# Redesigning a helical minibinder against the KDP operon transcriptional regulator, one substitution at a time

The surface to cover on this target, the KDP operon transcriptional regulator from Gammaproteobacteria, is a helix running from Ala12 to Asp24 plus the strand ends and loops beside it. Phe16, Leu17, Ala20 and Leu21 make the helix face greasy, and Ile50, Ile76 and Leu78 extend that greasy patch across the strands. Around it sit acidic residues: Glu8, Glu10, Asp24 and Asp52. The complexes are computer models, and every effect on binding is a prediction from scoring those modelled interfaces, not a measurement.

Target sequence: MTNVLIVEDEQAIRRFLRAALEGDGLRVYEAETLQRGLLEAATRKPDLIILDLGLPDGDGNDFIRDLRQWSAIPIIVLSARSEENG

The binder is a 93-residue helical minibinder. Its helix 1 supplies most of the contacts, and helix 2 adds a second set around target Phe16.

Starting design, the first reference: MSKEKEEKLELLMKAATRLASIKLYLLKKKGKKVTEEDLKDYEKNTDSVFLKYLKIITEGDVELQKEFSKEEIDEIKEKFREVLIKKAEEANQ

Co-folded model of the target and the binder:
Amino acid sequence: MTNVLIVEDEQAIRRFLRAALEGDGLRVYEAETLQRGLLEAATRKPDLIILDLGLPDGDGNDFIRDLRQWSAIPIIVLSARSEENG
Amino acid sequence: MSKEKEEKLELLMKAATRLASIKLYLLKKKGKKVTEEDLKDYEKNTDSVFLKYLKIITEGDVELQKEFSKEEIDEIKEKFREVLIKKAEEANQ
Repeated sequence: MTNVLIVEDEQAIRRFLRAALEGDGLRVYEAETLQRGLLEAATRKPDLIILDLGLPDGDGNDFIRDLRQWSAIPIIVLSARSEENG
Repeated sequence: MSKEKEEKLELLMKAATRLASIKLYLLKKKGKKVTEEDLKDYEKNTDSVFLKYLKIITEGDVELQKEFSKEEIDEIKEKFREVLIKKAEEANQ
């Protein structure tokens, strides 16, 4: 079973992704901040991390840099600017 | 009410785009090229569950859900298809 950690502060998006991914048979962990995300990554050791760069407590690039000091877990980086025609 | 609808539509587009990126990544992790049949399967699955995603984003507000036109839903689905195709082309190169 694939374990996914979602690092996202928007509750509606977390609910959306959890419902869809659990419906596909994935196990989902959540973190609302970058700092919590690092803790959950170390504790849960997910197979995949979904990282939103727009989190309030820091720079997502620092999260990636910190994680890479000890882990090669794949990270999918999601940017709010990818939908900018809206 | 129009402003609330626009906010939920934007959130739906953002969430759907993120889901597409995740699902395509999982397909690529299996070491397979993304085929046209994979794209058709993603399209069918997205169409069949899009109303479910709308319900989640609107938090069960049935009256707000009815305010989304078929044209708006179709536009979101087309953008989702464009994202899928672009990412599949990138993955297959």

## 1. Ala15→Pro

Ala15 sits in the middle of binder helix 1, where its small side chain packs against target Phe16. This mutant changes nothing else.

The substitution is predicted to destabilize the complex severely, so the starting design remains the reference. The model no longer settles on a dependable arrangement for Pro15. A likely reason is that proline disrupts helices, and this helix carries most of the interface.

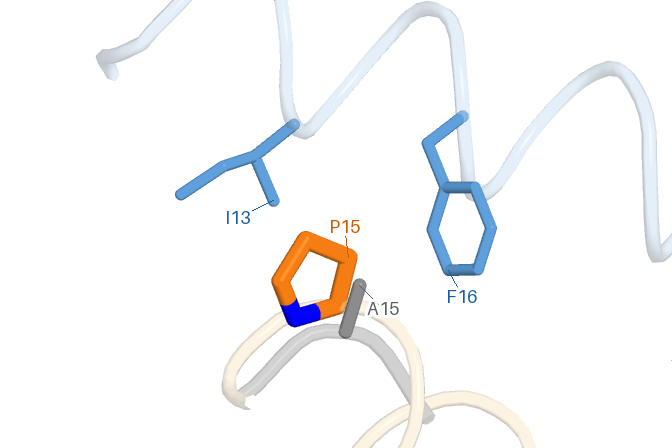
Close-up of Ala15→Pro in the binder, with the old side chain gray, the new one orange, and target residues Ile13 and Phe16 blue. The close-ups each come from a single predicted structure, whose polar contacts are dashed; the text follows the consensus of the predictions, so the two can differ.

## 2. Glu43→Asp

Glu43 is on binder helix 2 and has no steady contact with the target. Aspartate keeps the negative charge on a shorter side chain.

The modelled interface is essentially unchanged, and the reference stays. Asp43 doesn't touch the target either. Elsewhere, binder Arg18 now packs on target Asp52, while binder Ile56 loses its packing on Phe16. A near-neutral result fits a conservative swap away from the contact surface.

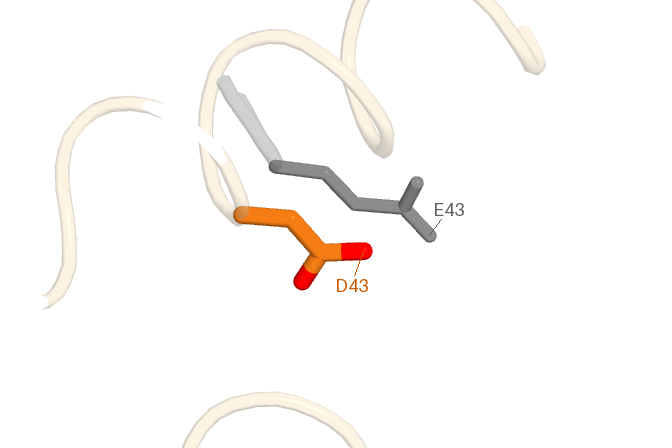
Close-up of Glu43→Asp in the binder, where no target residue is close enough to be drawn.

## 3. Ala16→Met, Arg18→Tyr, Lys23→Arg, Tyr53→Phe

Three of these are on helix 1. Ala16 only grazes target Phe16. Arg18 forms salt bridges with Glu8 and Asp52 and packs on Ile13 and Leu78. Lys23 pairs with Asp24. On helix 2, Tyr53 packs on Phe16 and Ala20.

The combination is computed to be favorable, and this mutant becomes the new reference. Tyr18 gives up the salt bridges but packs on Ile13, Leu17, Asp52 and Leu78, and hydrogen-bonds to Asp52. Arg23 keeps the salt bridge to Asp24, Phe53 packs on Ala12, Ile13 and Phe16, and Met16 still only grazes Phe16. Unchanged Lys14 now bridges to Glu8 and Asp52. Perhaps an aromatic ring with a hydroxyl suits the mixed greasy and acidic ground under position 18, but the four substitutions can't be separated here.

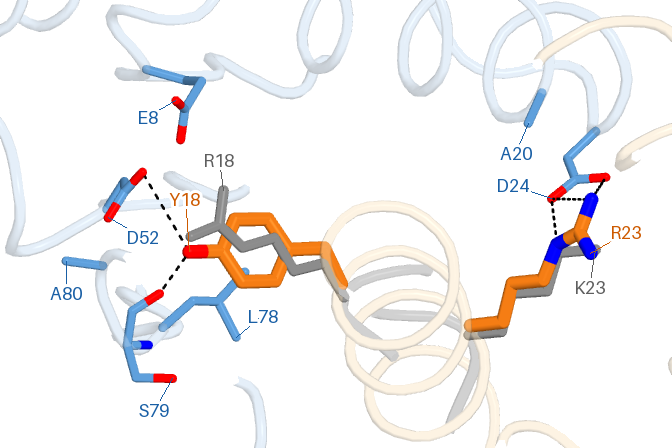
Close-up of Arg18→Tyr and Lys23→Arg in the binder, near target residues Glu8, Asp24, Asp52 and Leu78.

## 4. Leu26→Lys

Binder Leu26, toward the end of helix 1, lies at the fringe of two target leucines, Leu26 and Leu48, with only slight contact.

The modelled interface deteriorates drastically, and the reference is kept. No reliable placement emerges for Lys26. The likely problem is a charged side chain put next to nonpolar neighbors, which offer it no partner.

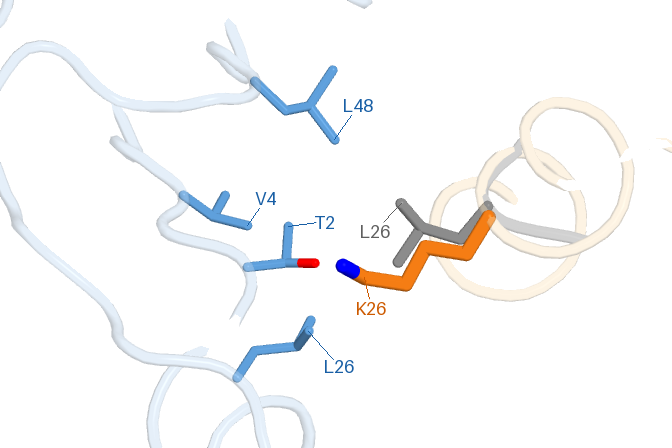
Close-up of Leu26→Lys in the binder, laid onto the earlier design's pose, with target residues Thr2, Val4, Leu26 and Leu48.

## 5. Val49→Asn

Val49 is on binder helix 2 and packs on target Phe16. Asparagine is similar in size but polar.

This single substitution is predicted to stabilize the complex, and the mutant becomes the reference. Asn49 still packs on Phe16, and no other contact changes. The contacts therefore don't explain the gain; all they show is that a polar side chain can keep this one.

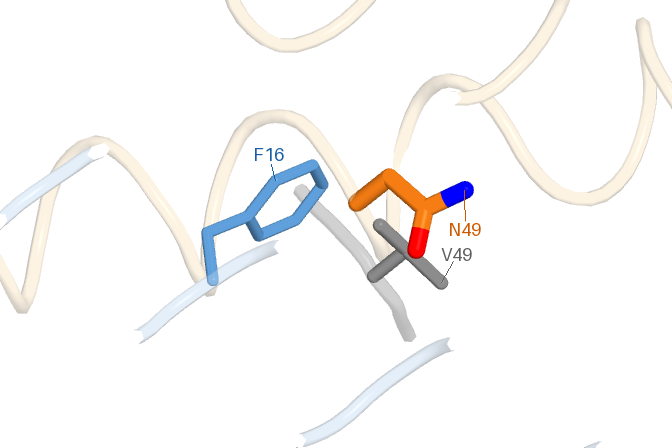
Close-up of Val49→Asn in the binder, beside target Phe16.

## 6. Leu11→Ile

Leu11, near the start of the helix 1 contact surface, packs on target Glu10 and Ile13. Isoleucine has the same number of atoms, branched differently.

The swap is computed to be unfavorable, and the reference stands. Ile11 keeps both contacts. Binder Ala15 gains packing on Ile13, while binder Ile22 loses Leu17. With hydrophobicity nearly constant, side-chain shape is the likeliest culprit, though the contact changes are small.

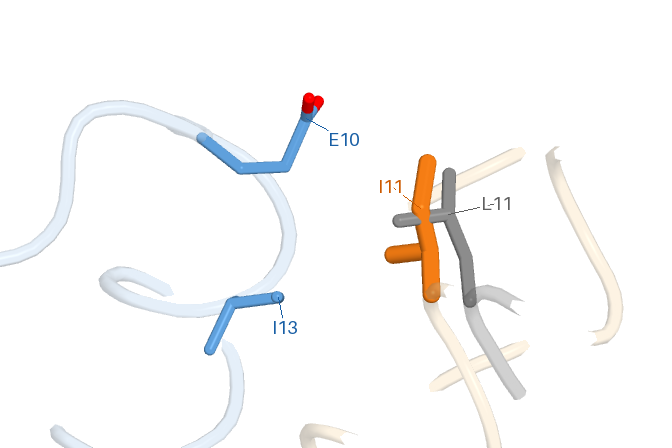
Close-up of Leu11→Ile in the binder, with target residues Glu10 and Ile13.

## 7. Lys3→Gly, Tyr18→Ala, Asn49→His, Lys52→Arg

In the reference, Tyr18 packs on target Leu17, Asp52 and Leu78, and hydrogen-bonds to Asp52 and to the backbone of Ala80. Asn49 packs on Phe16, Lys52 lies just within reach of Phe16, and Lys3 has no steady contact.

Together these substitutions are predicted to destabilize the complex, so the reference is unchanged. Ala18 keeps Leu17 and Leu78 but has neither hydrogen bond. His49 still packs on Phe16, while Gly3 and Arg52 make no steady contact. Binder Glu10 gains a salt bridge with target Arg81 and Tyr25 gains Pro74, but Leu19 and Ile22 both lose Leu17. Losing the ring and hydroxyl at position 18 is a plausible cause, though not an isolated one.

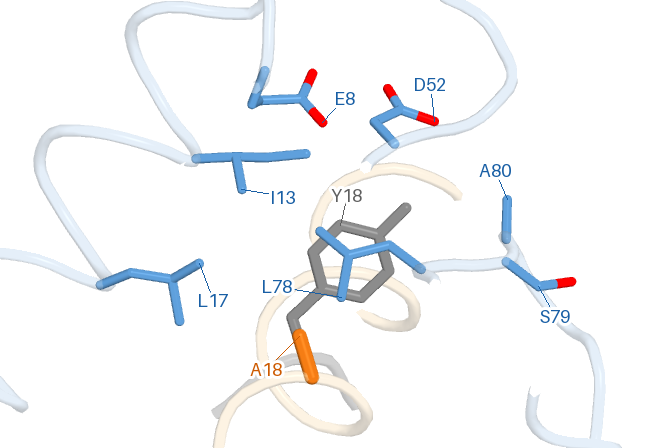
Close-up of Tyr18→Ala in the binder, near target residues Leu17, Asp52, Leu78 and Ala80.

## 8. Tyr18→Arg, Leu27→Ile, Leu39→Ile, Leu54→Phe

Tyr18 has the same contacts as before: Leu17, Asp52 and Leu78, plus its two hydrogen bonds. The three leucines have no steady contact with the target.

The modelled interface gets worse, and the reference holds. Arg18 forms salt bridges with Glu8 and Asp52, packs on Asp52 and Leu78, and hydrogen-bonds to the backbone of Ser79. However, it doesn't pack on Leu17, and Lys14 loses its bridge to Glu8. Arg18 and Lys14 may be competing for the same acids, but the other three changes could also contribute.

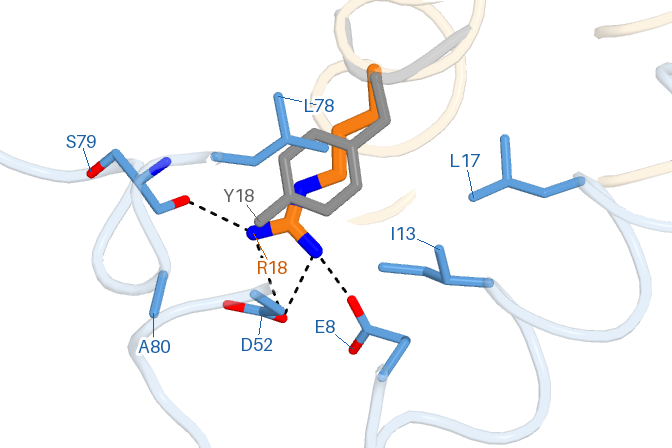
Close-up of Tyr18→Arg in the binder, near target residues Glu8, Leu17, Asp52, Leu78 and Ser79.

## 9. Glu10→Ala, Ile56→Phe

Binder Glu10, on helix 1, makes no steady contact. Ile56, on helix 2, packs on target Ala12, Arg15 and Phe16.

The pair is computed to be unfavorable, and the reference remains. Phe56 keeps Ala12 and Arg15 but no longer packs on Phe16. Ala10 stays out of contact, and binder Leu26 picks up target Leu26. The larger ring may fit poorly in a space that isoleucine fills, although the loss of Glu10 can't be excluded.

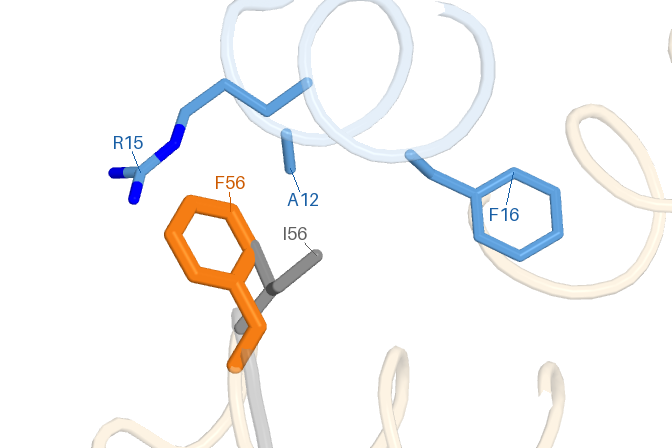
Close-up of Ile56→Phe in the binder, with target residues Ala12, Arg15 and Phe16.

## 10. Lys14→Glu, Tyr18→Phe, Leu19→Met, Arg23→Val

All four are helix 1 contact residues. Lys14 bridges to target Glu8 and Asp52 and packs on Ile13 and Ala80. Tyr18 has its usual packing and hydrogen bonds. Leu19 packs on Phe16, Leu17 and Ala20, and Arg23 pairs with Asp24.

This mutant is predicted to lose a great deal of binding, and the reference carries on. None of the four new side chains has a dependable modelled position. Charge is the simplest explanation: Glu14 would put a negative group near two target acids. Still, no single substitution can be assigned the blame.

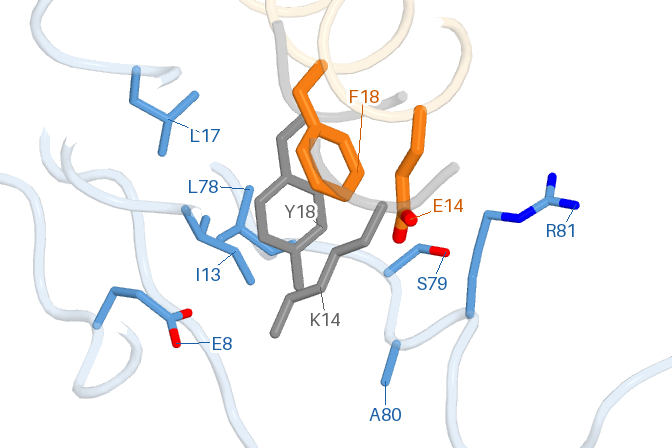
Close-up of Lys14→Glu and Tyr18→Phe in the binder, near target residues Glu8, Ile13, Leu17 and Leu78.

## 11. Ile22→Val, Arg23→Lys, Asn49→Leu, Lys52→Ser

Ile22, on helix 1, packs on target Leu17, Leu21 and Ile50. Arg23 pairs with Asp24. On helix 2, Asn49 packs on Phe16 and Lys52 just reaches it.

The modelled interface deteriorates, leaving the reference in place. Val22 contacts Leu21, Leu48, Ile50 and Ile76, but not Leu17. Lys23 preserves the salt bridge, Leu49 still packs on Phe16, and Ser52 makes no steady contact. Binder Thr17 gains Leu78 and Ser21 gains Ile76. Tyr18 shifts, gaining Ile50 but losing Asp52 along with its hydrogen bond, and Leu19 loses Leu17. The smaller valine may let the helix resettle, though four changes at once leave that open.

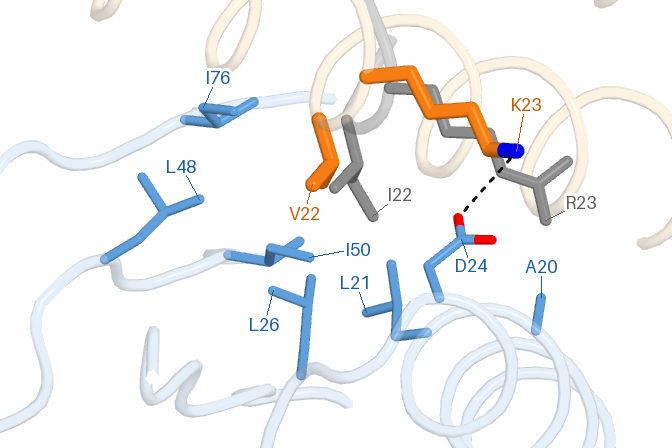
Close-up of Ile22→Val and Arg23→Lys in the binder, near target residues Leu21, Asp24, Ile50 and Ile76.

## 12. Leu19→Asp

Leu19 lies in the heart of the helix 1 contact, packing on target Phe16, Leu17 and Ala20. Here it alone becomes a charged residue.

The substitution is predicted to weaken binding, and the reference is retained. Asp19 only grazes Phe16, Leu17, Ala20 and Leu21. There is some compensation: Tyr18 hydrogen-bonds to Glu8 and packs on Ile50, and Arg23 hydrogen-bonds to the backbone of Ala20. Ile22, however, loses Leu17. A negative charge is probably a poor match for this greasy patch.

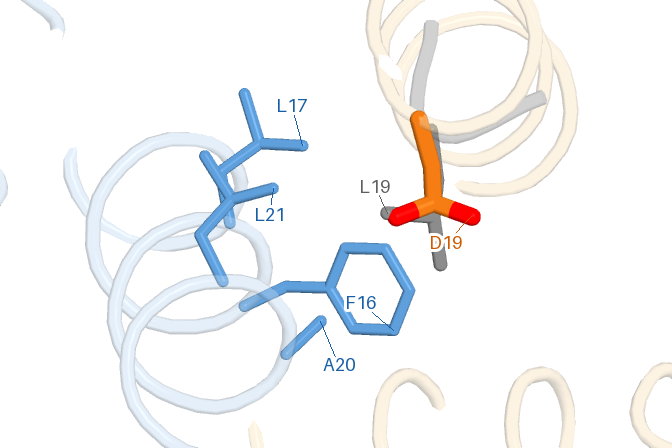
Close-up of Leu19→Asp in the binder, with target residues Phe16, Leu17, Ala20 and Leu21.

## 13. Leu11→Gln, Ile56→Leu

Leu11 packs on target Glu10 and Ile13, and Ile56 on Ala12, Arg15 and Phe16.

This double mutant is computed to be unfavorable, so the reference stays. Gln11 only brushes Glu10 and loses Ile13. Leu56 keeps Arg15 and Phe16 but drops Ala12. Lys14 gains a salt bridge with target Glu10, without rescuing the prediction. Reduced nonpolar packing at both sites is a reasonable explanation, with the shares unknown.

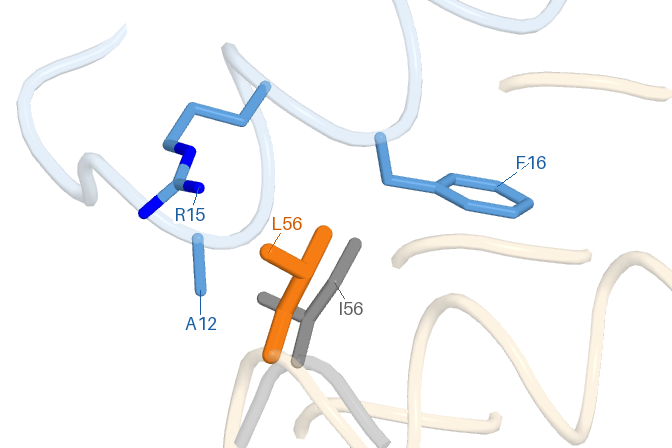
Close-up of Ile56→Leu in the binder, with target residues Ala12, Arg15 and Phe16.

## 14. Asn49→Tyr, Ile57→Phe

Asn49 packs on target Phe16. Its helix 2 neighbor Ile57 makes marginal contact with Ala12.

The two changes are predicted to destabilize the complex, and the reference is unaltered. Tyr49 packs on Ala20 instead of Phe16, Phe57 remains marginal at Ala12, and binder Phe53 loses Ile13, while Ala15 gains it. Two bulkier side chains may be pushing the helix 2 contacts out of place, but the mutant doesn't say which matters more.

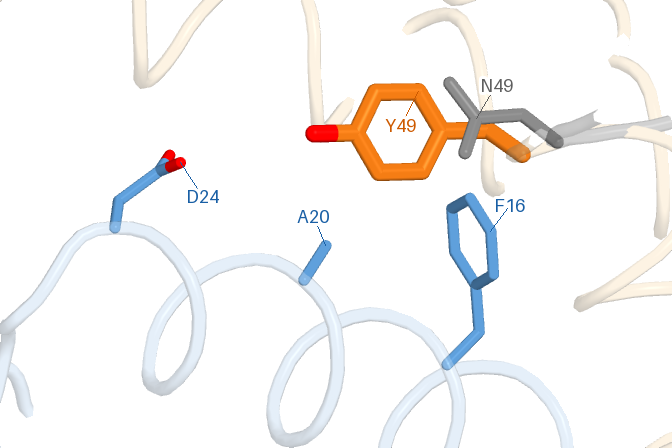
Close-up of Asn49→Tyr in the binder, near target residues Phe16, Ala20 and Asp24.

## 15. Leu64→Lys, Ser69→Thr

Leu64 is on binder helix 3 and Ser69 is in a loop. Neither has a steady contact with the target.

The modelled interface improves, and this mutant becomes the new reference. Lys64 and Thr69 don't touch the target either, and no contact elsewhere is gained or lost. The contacts don't account for the benefit. It may come through the binder itself or through longer-range charge, and the two substitutions aren't separated.

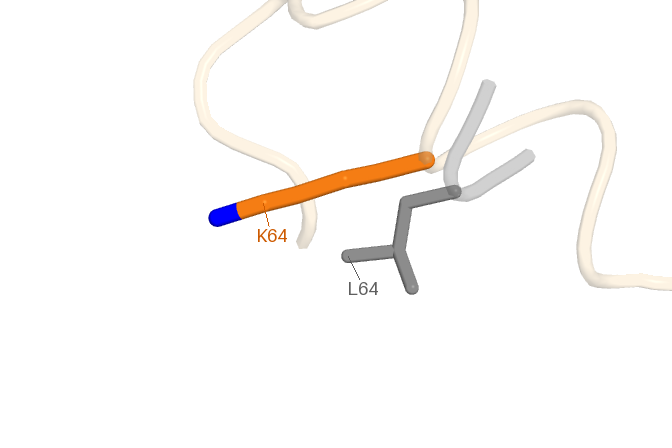
Close-up of Leu64→Lys in the binder, where no target residue is close enough to be drawn.

## 16. Met16→Trp

In the current reference, Met16 on helix 1 packs on target Phe16. Tryptophan offers a larger, aromatic surface at the same spot.

This one substitution is computed to be strongly unfavorable, and the reference survives. Trp16 still packs on Phe16, so the contact itself isn't lost. Sheer bulk is the likely difficulty: the flexible methionine may fit where a large rigid ring strains its surroundings.

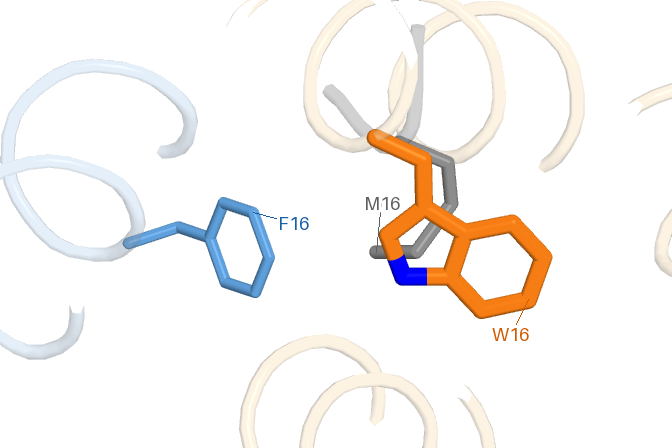
Close-up of Met16→Trp in the binder, beside target Phe16.

## 17. Met16→Trp, Ile22→Lys

Met16 again packs on target Phe16. Ile22 packs on Leu17, Leu21, Ile50 and Leu78, deep in the nonpolar patch.

The double mutant is predicted to bind far worse, and the reference isn't replaced. Neither new side chain has a trustworthy position in the model. Lys22 would bring a charge among nonpolar residues, which probably hurts, but Trp16 is already predicted to be very damaging alone, so the lysine's share is unknown.

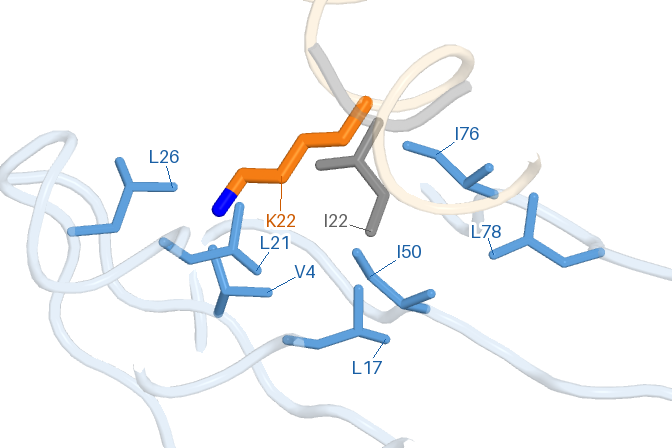
Close-up of Ile22→Lys in the binder, laid onto the earlier design's pose, near target residues Leu17, Leu21, Ile50 and Leu78.

## The final design

The best design overall is the mutant from trial 15. It is predicted to bind far better than the starting design, and its modelled interface is confident.

Final design: MSKEKEEKLELLMKAMTYLASIRLYLLKKKGKKVTEEDLKDYEKNTDSNFLKFLKIITEGDVEKQKEFTKEEIDEIKEKFREVLIKKAEEANQ

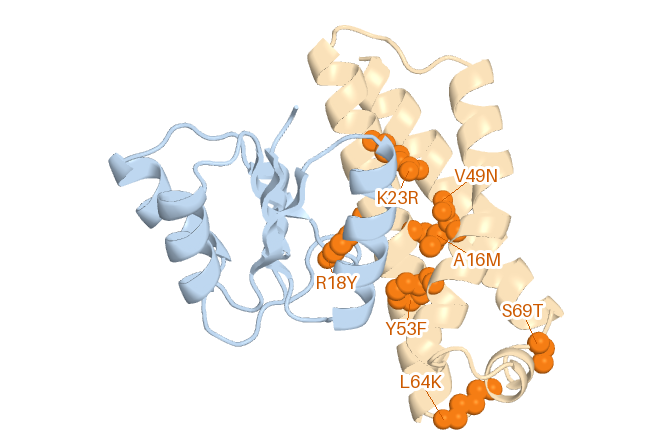
The whole final complex, with the target pale blue, the binder pale orange, and the side chains that differ from the start shown as orange spheres.

## What this target wants from a binder

The predictions favor an unbroken helix 1 with nonpolar side chains facing the target's greasy patch. Leu19 and Ile22 are central. Aspartate at 19 is unfavorable by itself, while valine and lysine at 22 appear only in losing combinations. Leu11 looks particular about shape, since even isoleucine scores worse. Proline at 15 and lysine at 26 are each predicted to be very harmful.

Around that core, match the target's acids with positive charge: Lys14 for Glu8 and Asp52, and Arg23 for Asp24. Lysine at 23 makes the same bridge, so the case for arginine over lysine is unproven. At 18, tyrosine combines packing with hydrogen bonding. Alanine, arginine and phenylalanine all do worse there, but always alongside other changes.

Around target Phe16, the predictions favor moderate size: Met16, Asn49, Phe53 and Ile56. Tryptophan at 16 is a clear warning against excess bulk. Asparagine at 49 beats valine in a direct comparison, for reasons the contacts don't show. The evidence for Phe53 and Ile56 comes only from combined changes.

Finally, don't ignore positions away from the interface. Lys64 and Thr69 help as a pair without touching the target, so contact counting alone would miss them.